Recognition of PDZ domain-containing protein 1 by a nanobody

Target sequence, from human PDZ domain-containing protein 1: GSSGSSGQPRLCYLVKEGGSYGFSLKTVQGKKGVYMTDITPQGVAMRAGVLADDHLIEVNGENVEDASHEEVVEKVKKSGSRVMFLLVDKETDKRHVEQKSGPSSG

Starting nanobody sequence: DVQLVESGGGLVQPGGSLRLSCAYSGSISYGIVMDWYRQAPGKERELVAGIFYNGLTGADSTNYADSVKGRFTISRDSAKNTVYLQMNSLKPEDTAVYYCNAMLYRYGGSNEYWGQGTQVTVSS

Modelled complex:
């Protein structure tokens, strides 16, 4: 079989419904950055293509790879009723993290 | 540079239709959101409808405020660089100044642009 992901980031545009986007944000021990979790079935985020464990790269065009959880929450709140995310799925993020761990050869 | 040029507002009877247009010029980024907002006198500006062009996939997606779902349709004509808001079954409560808004997504940042606004009046 084929699991041919392109490995490219995705843009997901969300507009609140009923006061909610239908996602939560988490941090992961040993990793920098903020990740998507608790994706509500049939919610705004799921319909926009957000996946659990997506790595949040940008909020409304601003890079947040080095931002704290609190800073990201504030940026999302500041966005009001709409927000655009640049996301990297867990397969692509896994390759990215391995590359940041440095080269293996001596 | 992005410039937004709005047109199509006017006076219409209840139950009637109007089509608003928002033409844009300038460089196309890999992501663009084009929204219509409206503001009635003494009220806060509210999002009416939006269209997101995802240049990474080539797909459009749309969203609507609950108050206009089923009556308004937003669409994009890439050949003319224009976004349309088709407004059907208009009600007096739709009376407002309608604003075109664009958010260009570029190279790790974004820019937001607003049109001048166009008046829509629904009155018998």
């Amino acid at each position: 079989g084929s699991s041919g992901s392109s490995g490219q980031p995705r843009l997901c545009y969300l507009v609140k419904e009923g006061g909610s986007y239908g996602f939560s944000l988490k941090t992961v021990q040993g990793k920098k950055g903020v990740y998507m979790t608790d994706i509500t079935p049939q919610g705004v985020a799921m319909r926009a293509g957000v996946l659990a464990d997506d790595h949040l790269i940008e909020v409304n065009g601003e890079n947040v790879e080095d931002a704290s959880h609190e800073e990201v929450v504030e940026k999302v709140k500041k966005s009001g009723s709409r927000v655009m995310f640049l996301l990297v799925d867990k397969e692509t993020d896994k390759r990215h993290v391995e590359q940041k761990s440095g080269p293996s050869s001596g | 540079d992005v410039q937004l040029v709005e047109s199509g507002g006017g006076l219409v009877q209840p139950g009637g239709s109007l089509r608003l247009s928002c033409a844009y010029s300038g460089s196309i980024s890999y992501g663009i959101v084009m929204d219509w907002y409206r503001q009635a006198p003494g009220k806060e500006r509210e999002l009416v409808a939006g269209i997101f062009y995802n240049g990474l996939t080539g797909a459009d997606s749309t969203n609507y405020a609950d108050s206009v779902k089923g009556r308004f349709t937003i669409s994009r004509d890439s050949a003319k660089n224009t976004v349309y808001l088709q407004m059907n079954s208009l009600k007096p409560e739709d009376t407002a100044v309608y604003y075109c808004n664009a958010m260009l997504y570029r190279y790790g940042g974004s820019n937001e642009y607003w049109g001048q606004g166009t008046q829509v009046t629904v009155s018998s």

The site lay mainly on target strands, where L11, Y13, V15 and M84 offered a largely nonpolar surface beside the charged R82 and E58 and the loop residues N60 and G61. Numbering runs sequentially along each chain, not by an antibody scheme. All structures and effects described here are a structural model's predictions, plausible but unverified by experiment.

1. When F to Q at position 52, L to I at 56 and G to L at 109 were introduced into the starting nanobody, predicted binding declined sharply. F52 in CDR2 had rested against target L11, Y13 and M84, and L56 against L11, while G109 in CDR3 shared a backbone hydrogen bond with target G61. The variant could not be placed reliably, perhaps partly because polar glutamine suited that nonpolar patch poorly.

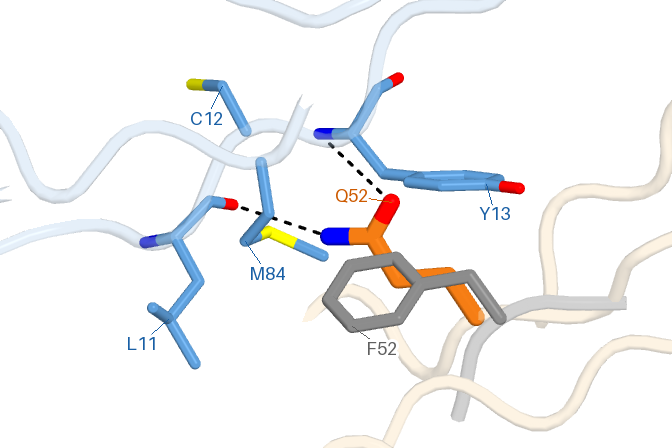
F to Q at position 52 is shown with the old side chain gray, the new one orange and target L11, Y13 and M84 blue. Dashes in these pictures mark polar contacts in a single prediction; some don't hold up in repeat predictions, and the text doesn't count them.

2. Together, F to L at position 52 and G to L at 109 greatly lowered predicted affinity. Leucine kept position 52 hydrophobic but offered no flat ring to target Y13 and M84. No dependable binding arrangement emerged, and either mutation could have been responsible.

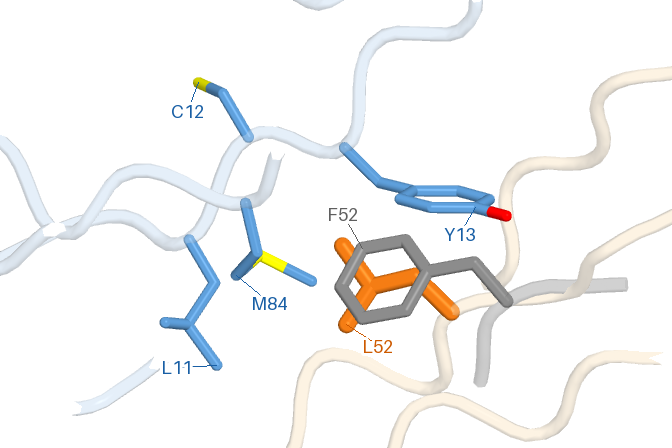
F to L at position 52 is shown with target L11, Y13 and M84.

3. The combination of V to M at position 33, M to E at 103 and G to K at 108 left the modelled interaction about as strong as before. M33 reached target R82 as well as Y13, and other binder residues gained contacts with target Y13 and P9. However, G109 and S110 lost their hydrogen bonds to the target backbone at G61 and N60. Gains and losses apparently cancelled, and the starting sequence remained the working design.

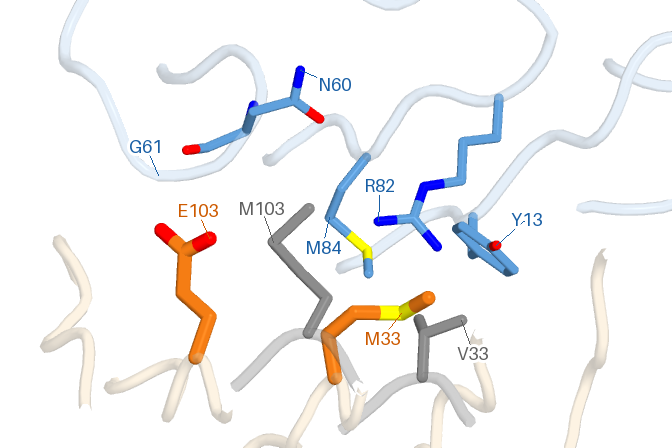
V to M at position 33 and M to E at 103 are shown with target Y13, N60 and R82.

4. Next to the working design, the variant with N to I at position 54 and N to W at 101 was predicted to bind far worse. These asparagines had hydrogen-bonded to the target's L11 backbone and R82, respectively. Neither replacement had an amide side chain to reproduce those bonds, which may explain why no convincing complex formed.

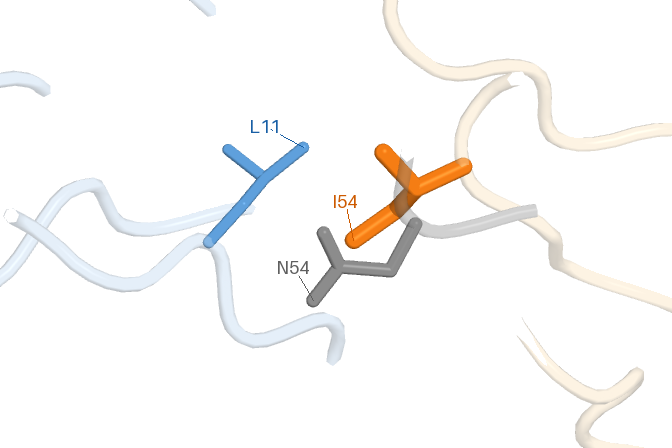
N to I at position 54 is shown with target L11.

5. For predicted binding, G to K at position 31, D to E at 35 and N to K at 54 were jointly very detrimental. D35 had formed a salt bridge with target R82. Glutamate kept the charge but lengthened the reach, and K54 may have forfeited the bond to target L11. The variant's placement was too uncertain to confirm either explanation.

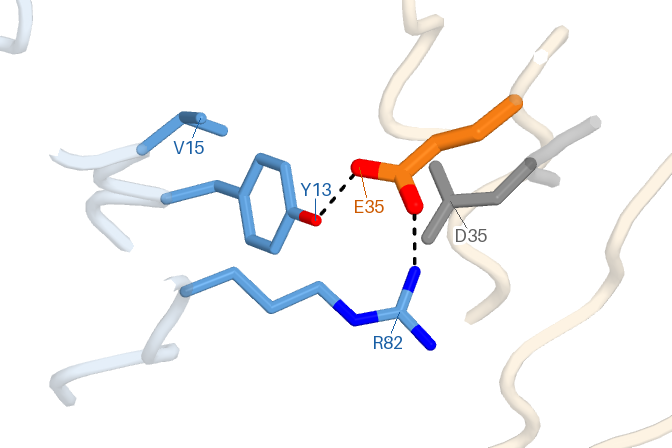
D to E at position 35 is shown with target Y13, V15 and R82.

6. When Y to W at position 30, F to W at 52 and G to N at 108 were introduced, predicted binding fell steeply. Y30 and F52 had both leaned on target L11, so larger rings may have crowded that area, although no trustworthy structure was obtained.

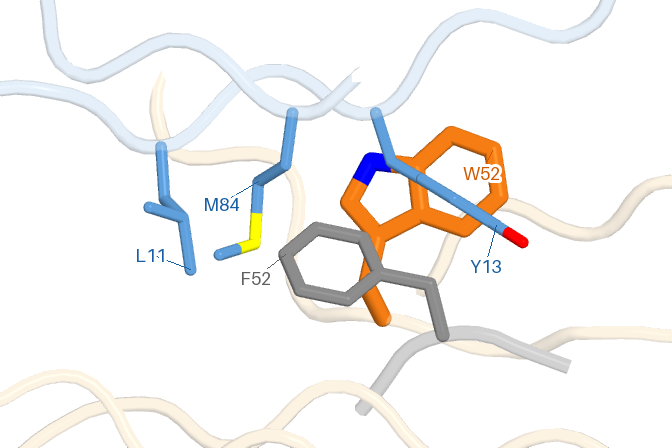
F to W at position 52 is shown with target L11, Y13 and M84.

7. Together, Y to I at position 30, Y to I at 107 and S to L at 110 raised predicted affinity. L110 traded serine's hydrogen bond to the target N60 backbone for packing against N60 and M84, and binder M103 settled against target Y13 and R82. The added nonpolar contact plausibly outweighed a looser fit of I30 on target L11 and the loss of G109's backbone bond. Position 107 made no lasting contact before or after. All three mutations entered the working design.

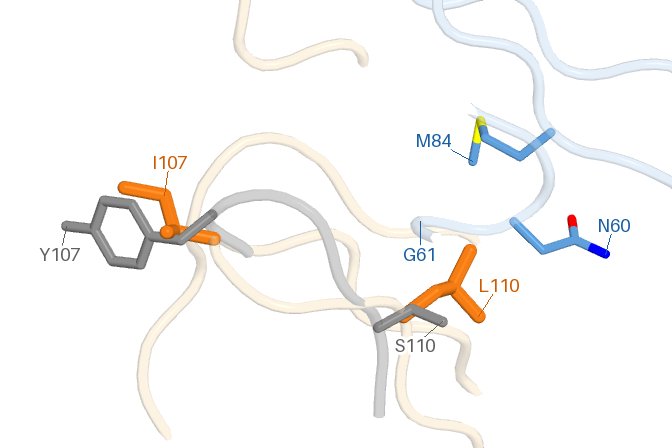
S to L at position 110 and Y to I at 107 are shown with target N60, G61 and M84.

8. The combination of N to D at position 54, N to G at 101 and L to Y at 110 severely weakened the modelled interaction. The complex became ill-defined, with several possible causes. Aspartate's side chain could not donate a hydrogen bond to the target L11 backbone, glycine had no side chain for target R82, and tyrosine brought extra bulk toward target N60 and M84.

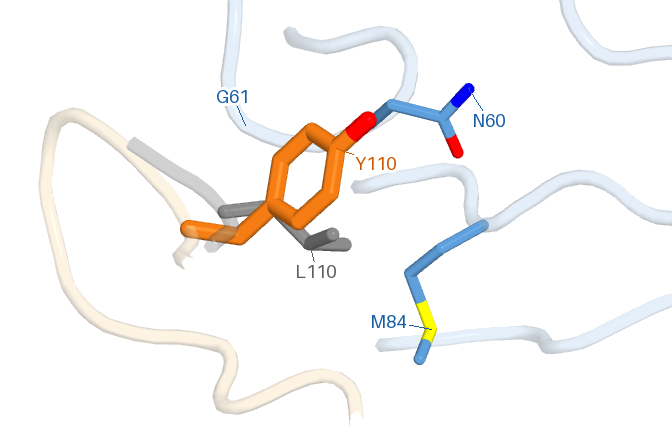
L to Y at position 110 is shown with target N60, G61 and M84.

9. Next to the working design, the variant with V to T at position 33, N to T at 54 and L to K at 110 was predicted to bind much worse. T33 only grazed target Y13, T54 lost the bond to target L11, and K110 exchanged packing for a hydrogen bond to the target N60 backbone. The nanobody shifted, and despite some new contacts, its D35 and Y37 lost hydrogen bonds to target Y13 and R82, respectively.

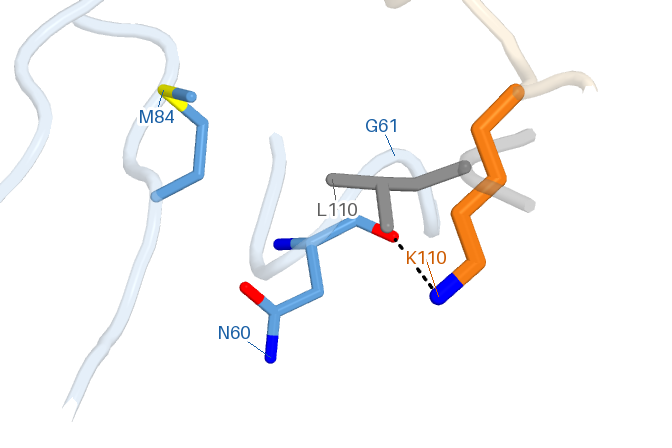
L to K at position 110 is shown with target N60, G61 and M84.

10. For predicted binding, D to G at position 35 with L to K at 56 was detrimental. Glycine gave up both the salt bridge to target R82 and the hydrogen bond to target Y13. K56 left target L11 and merely brushed Q8 and P9. Either loss could have accounted for the decline.

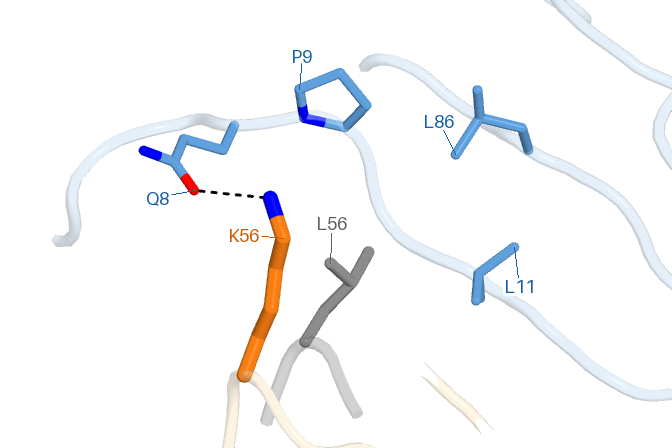
L to K at position 56 is shown with target Q8, P9 and L11.

11. When Y to N at position 105 and E to T at 112 were introduced, predicted binding dropped sharply. Y105 had covered target L11, G61 and M84 and hydrogen-bonded to E58, while E112 had paired with target R82. Removing both ring and charge probably deprived CDR3 of important anchors, and the variant had no reliable orientation.

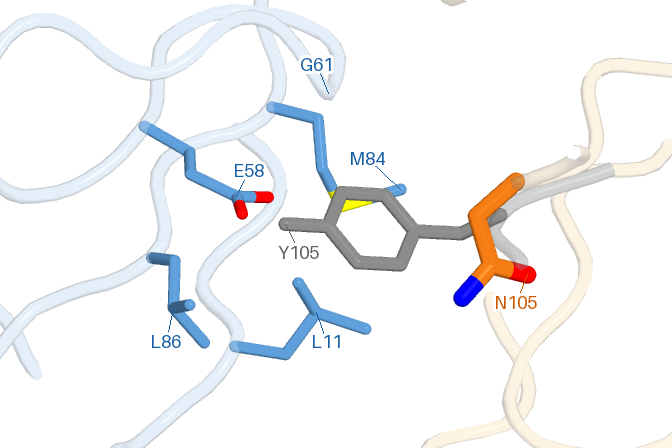
Y to N at position 105 is shown laid onto the earlier design's pose, with target L11, E58, G61 and M84.

12. Together, D to F at position 35 and L to F at 110 greatly lowered predicted affinity. F35 could not replace the acid's polar bonds to target R82 and Y13, and a rigid ring at 110 may have fitted target N60 and M84 less well than leucine. No credible complex was available to check this.

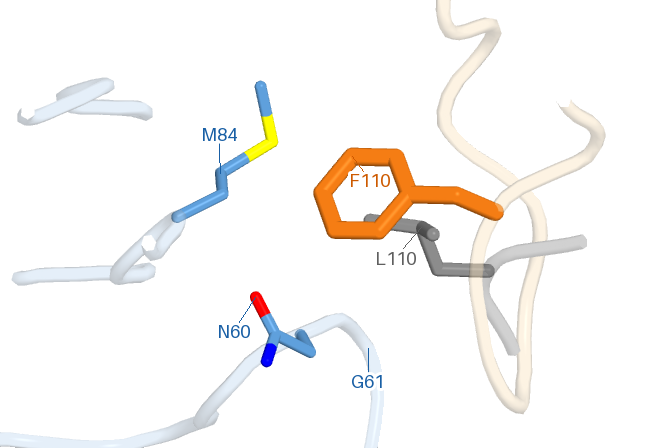
L to F at position 110 is shown with target N60, G61 and M84.

13. The pairing of F to L at position 52 with L to I at 110 weakened the modelled interaction. L52 kept target L11 and Y13 and added C12, but no longer reached M84, which binder V33 now touched. I110 retained leucine's partners, while binder M103 lost target Y13. The missing ring was a plausible cause, though isoleucine's different branching could also have mattered.

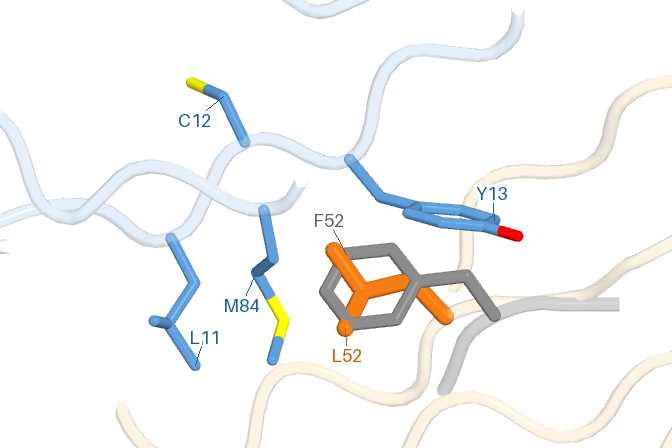
F to L at position 52 is shown with target L11, C12, Y13 and M84.

14. Next to the working design, the variant with M to L at position 103 and G to K at 109 was predicted to bind far better. L103 kept target R82 but lost Y13, and K109 restored the backbone-to-backbone bond with target G61. Nearby, Y105 lay against target E58, the G108 backbone bonded to that same residue, and I107 met target L86. The gain seemed to reflect better seating of CDR3 as a whole, since the lysine formed no salt bridge. Both mutations were kept.

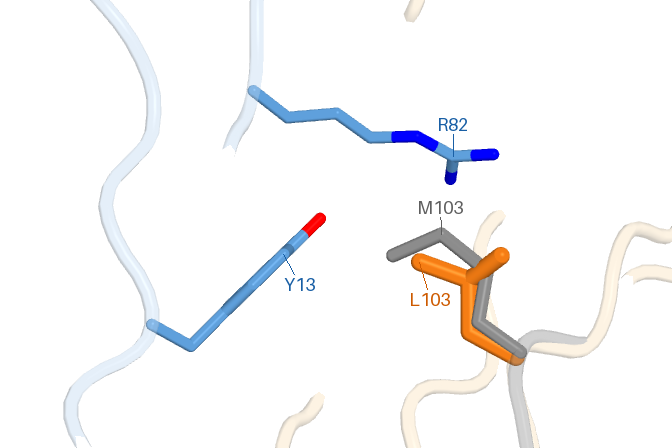
M to L at position 103 is shown with target Y13 and R82.

15. For predicted binding, M to I at position 34 with L to W at 103 was beneficial. Where leucine had met only target R82, the broad indole spread across Y13, N60, R82, V83 and M84. Position 34 made no consistent target contact in either form, so tryptophan was the likelier contributor, although an indirect effect of I34 remained possible. Both were carried forward.

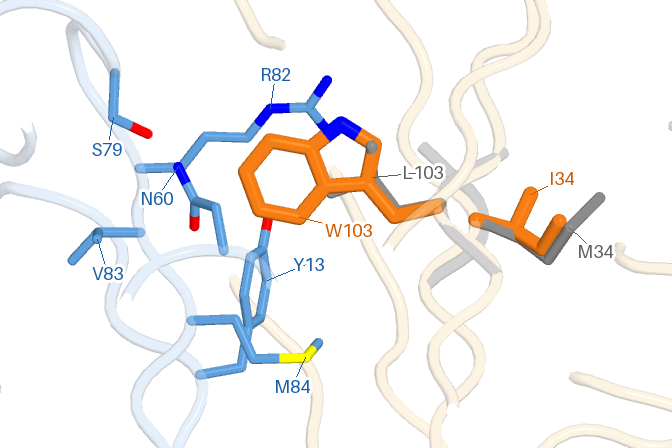
L to W at position 103 and M to I at 34 are shown with target Y13, N60, R82, V83 and M84.

16. When F to V at position 52 and G to N at 108 were introduced, predicted binding declined steeply. The short valine retained target Y13 but lost L11 and M84. N108 preserved the backbone bond to target E58, yet Y105 and I107 lost their packing against target E58 and L86. Looser contact in both CDR2 and CDR3 probably contributed.

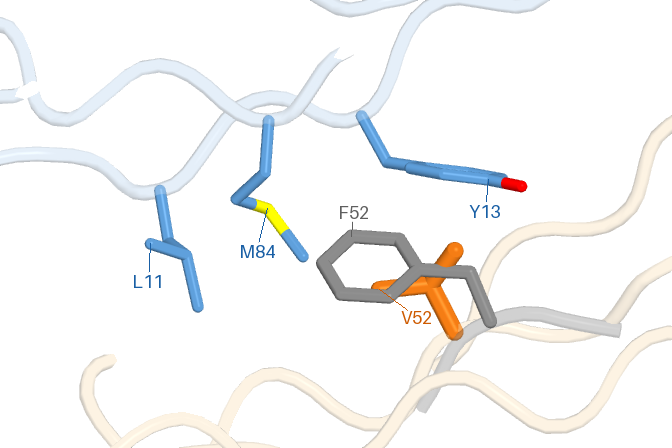
F to V at position 52 is shown with target L11, Y13 and M84.

The best design overall came from round 15 and was predicted to bind far better than the start, with a confidently modelled interface. It carried the new residues I30, I34, W103, I107, K109 and L110.

Final nanobody sequence: DVQLVESGGGLVQPGGSLRLSCAYSGSISIGIVIDWYRQAPGKERELVAGIFYNGLTGADSTNYADSVKGRFTISRDSAKNTVYLQMNSLKPEDTAVYYCNAWLYRIGKLNEYWGQGTQVTVSS

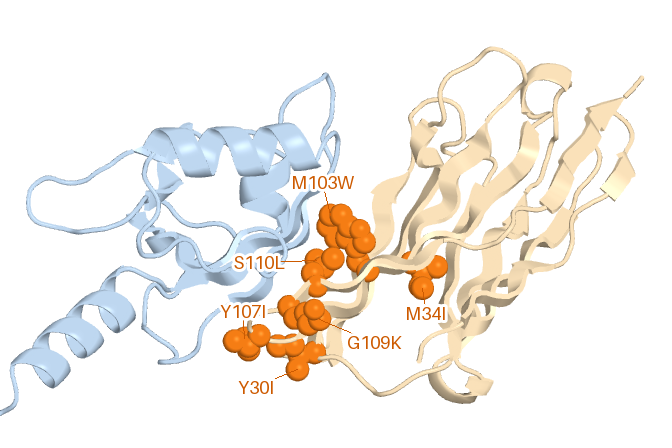
The final complex is shown with the target pale blue, the binder pale orange and the side chains that differ from the start as orange spheres.

The predictions favored a binder that covered the target's nonpolar strands and surrounded its R82 with polar partners. Binder F52, W103 and Y105 supplied aromatic surfaces around target M84, supported by aliphatic V33, L47, I107 and L110 across the site. The binder's acids D35 and E112 paired with target R82, while Y37 and N101 hydrogen-bonded to it. The amide of N54 held the target L11 backbone, and the binder backbone at 108 and 109 engaged target E58 and G61.

Because mutations always came in groups, preferences at single positions remained inferences. The predictions disfavored every variant that replaced F52, D35, N54 or N101, even conservatively, as well as those that replaced L56 or L110 or removed Y105 and E112 together. They favored keeping these residues and extending contact through CDR3, with a broad aromatic side chain at 103 and leucine at 110.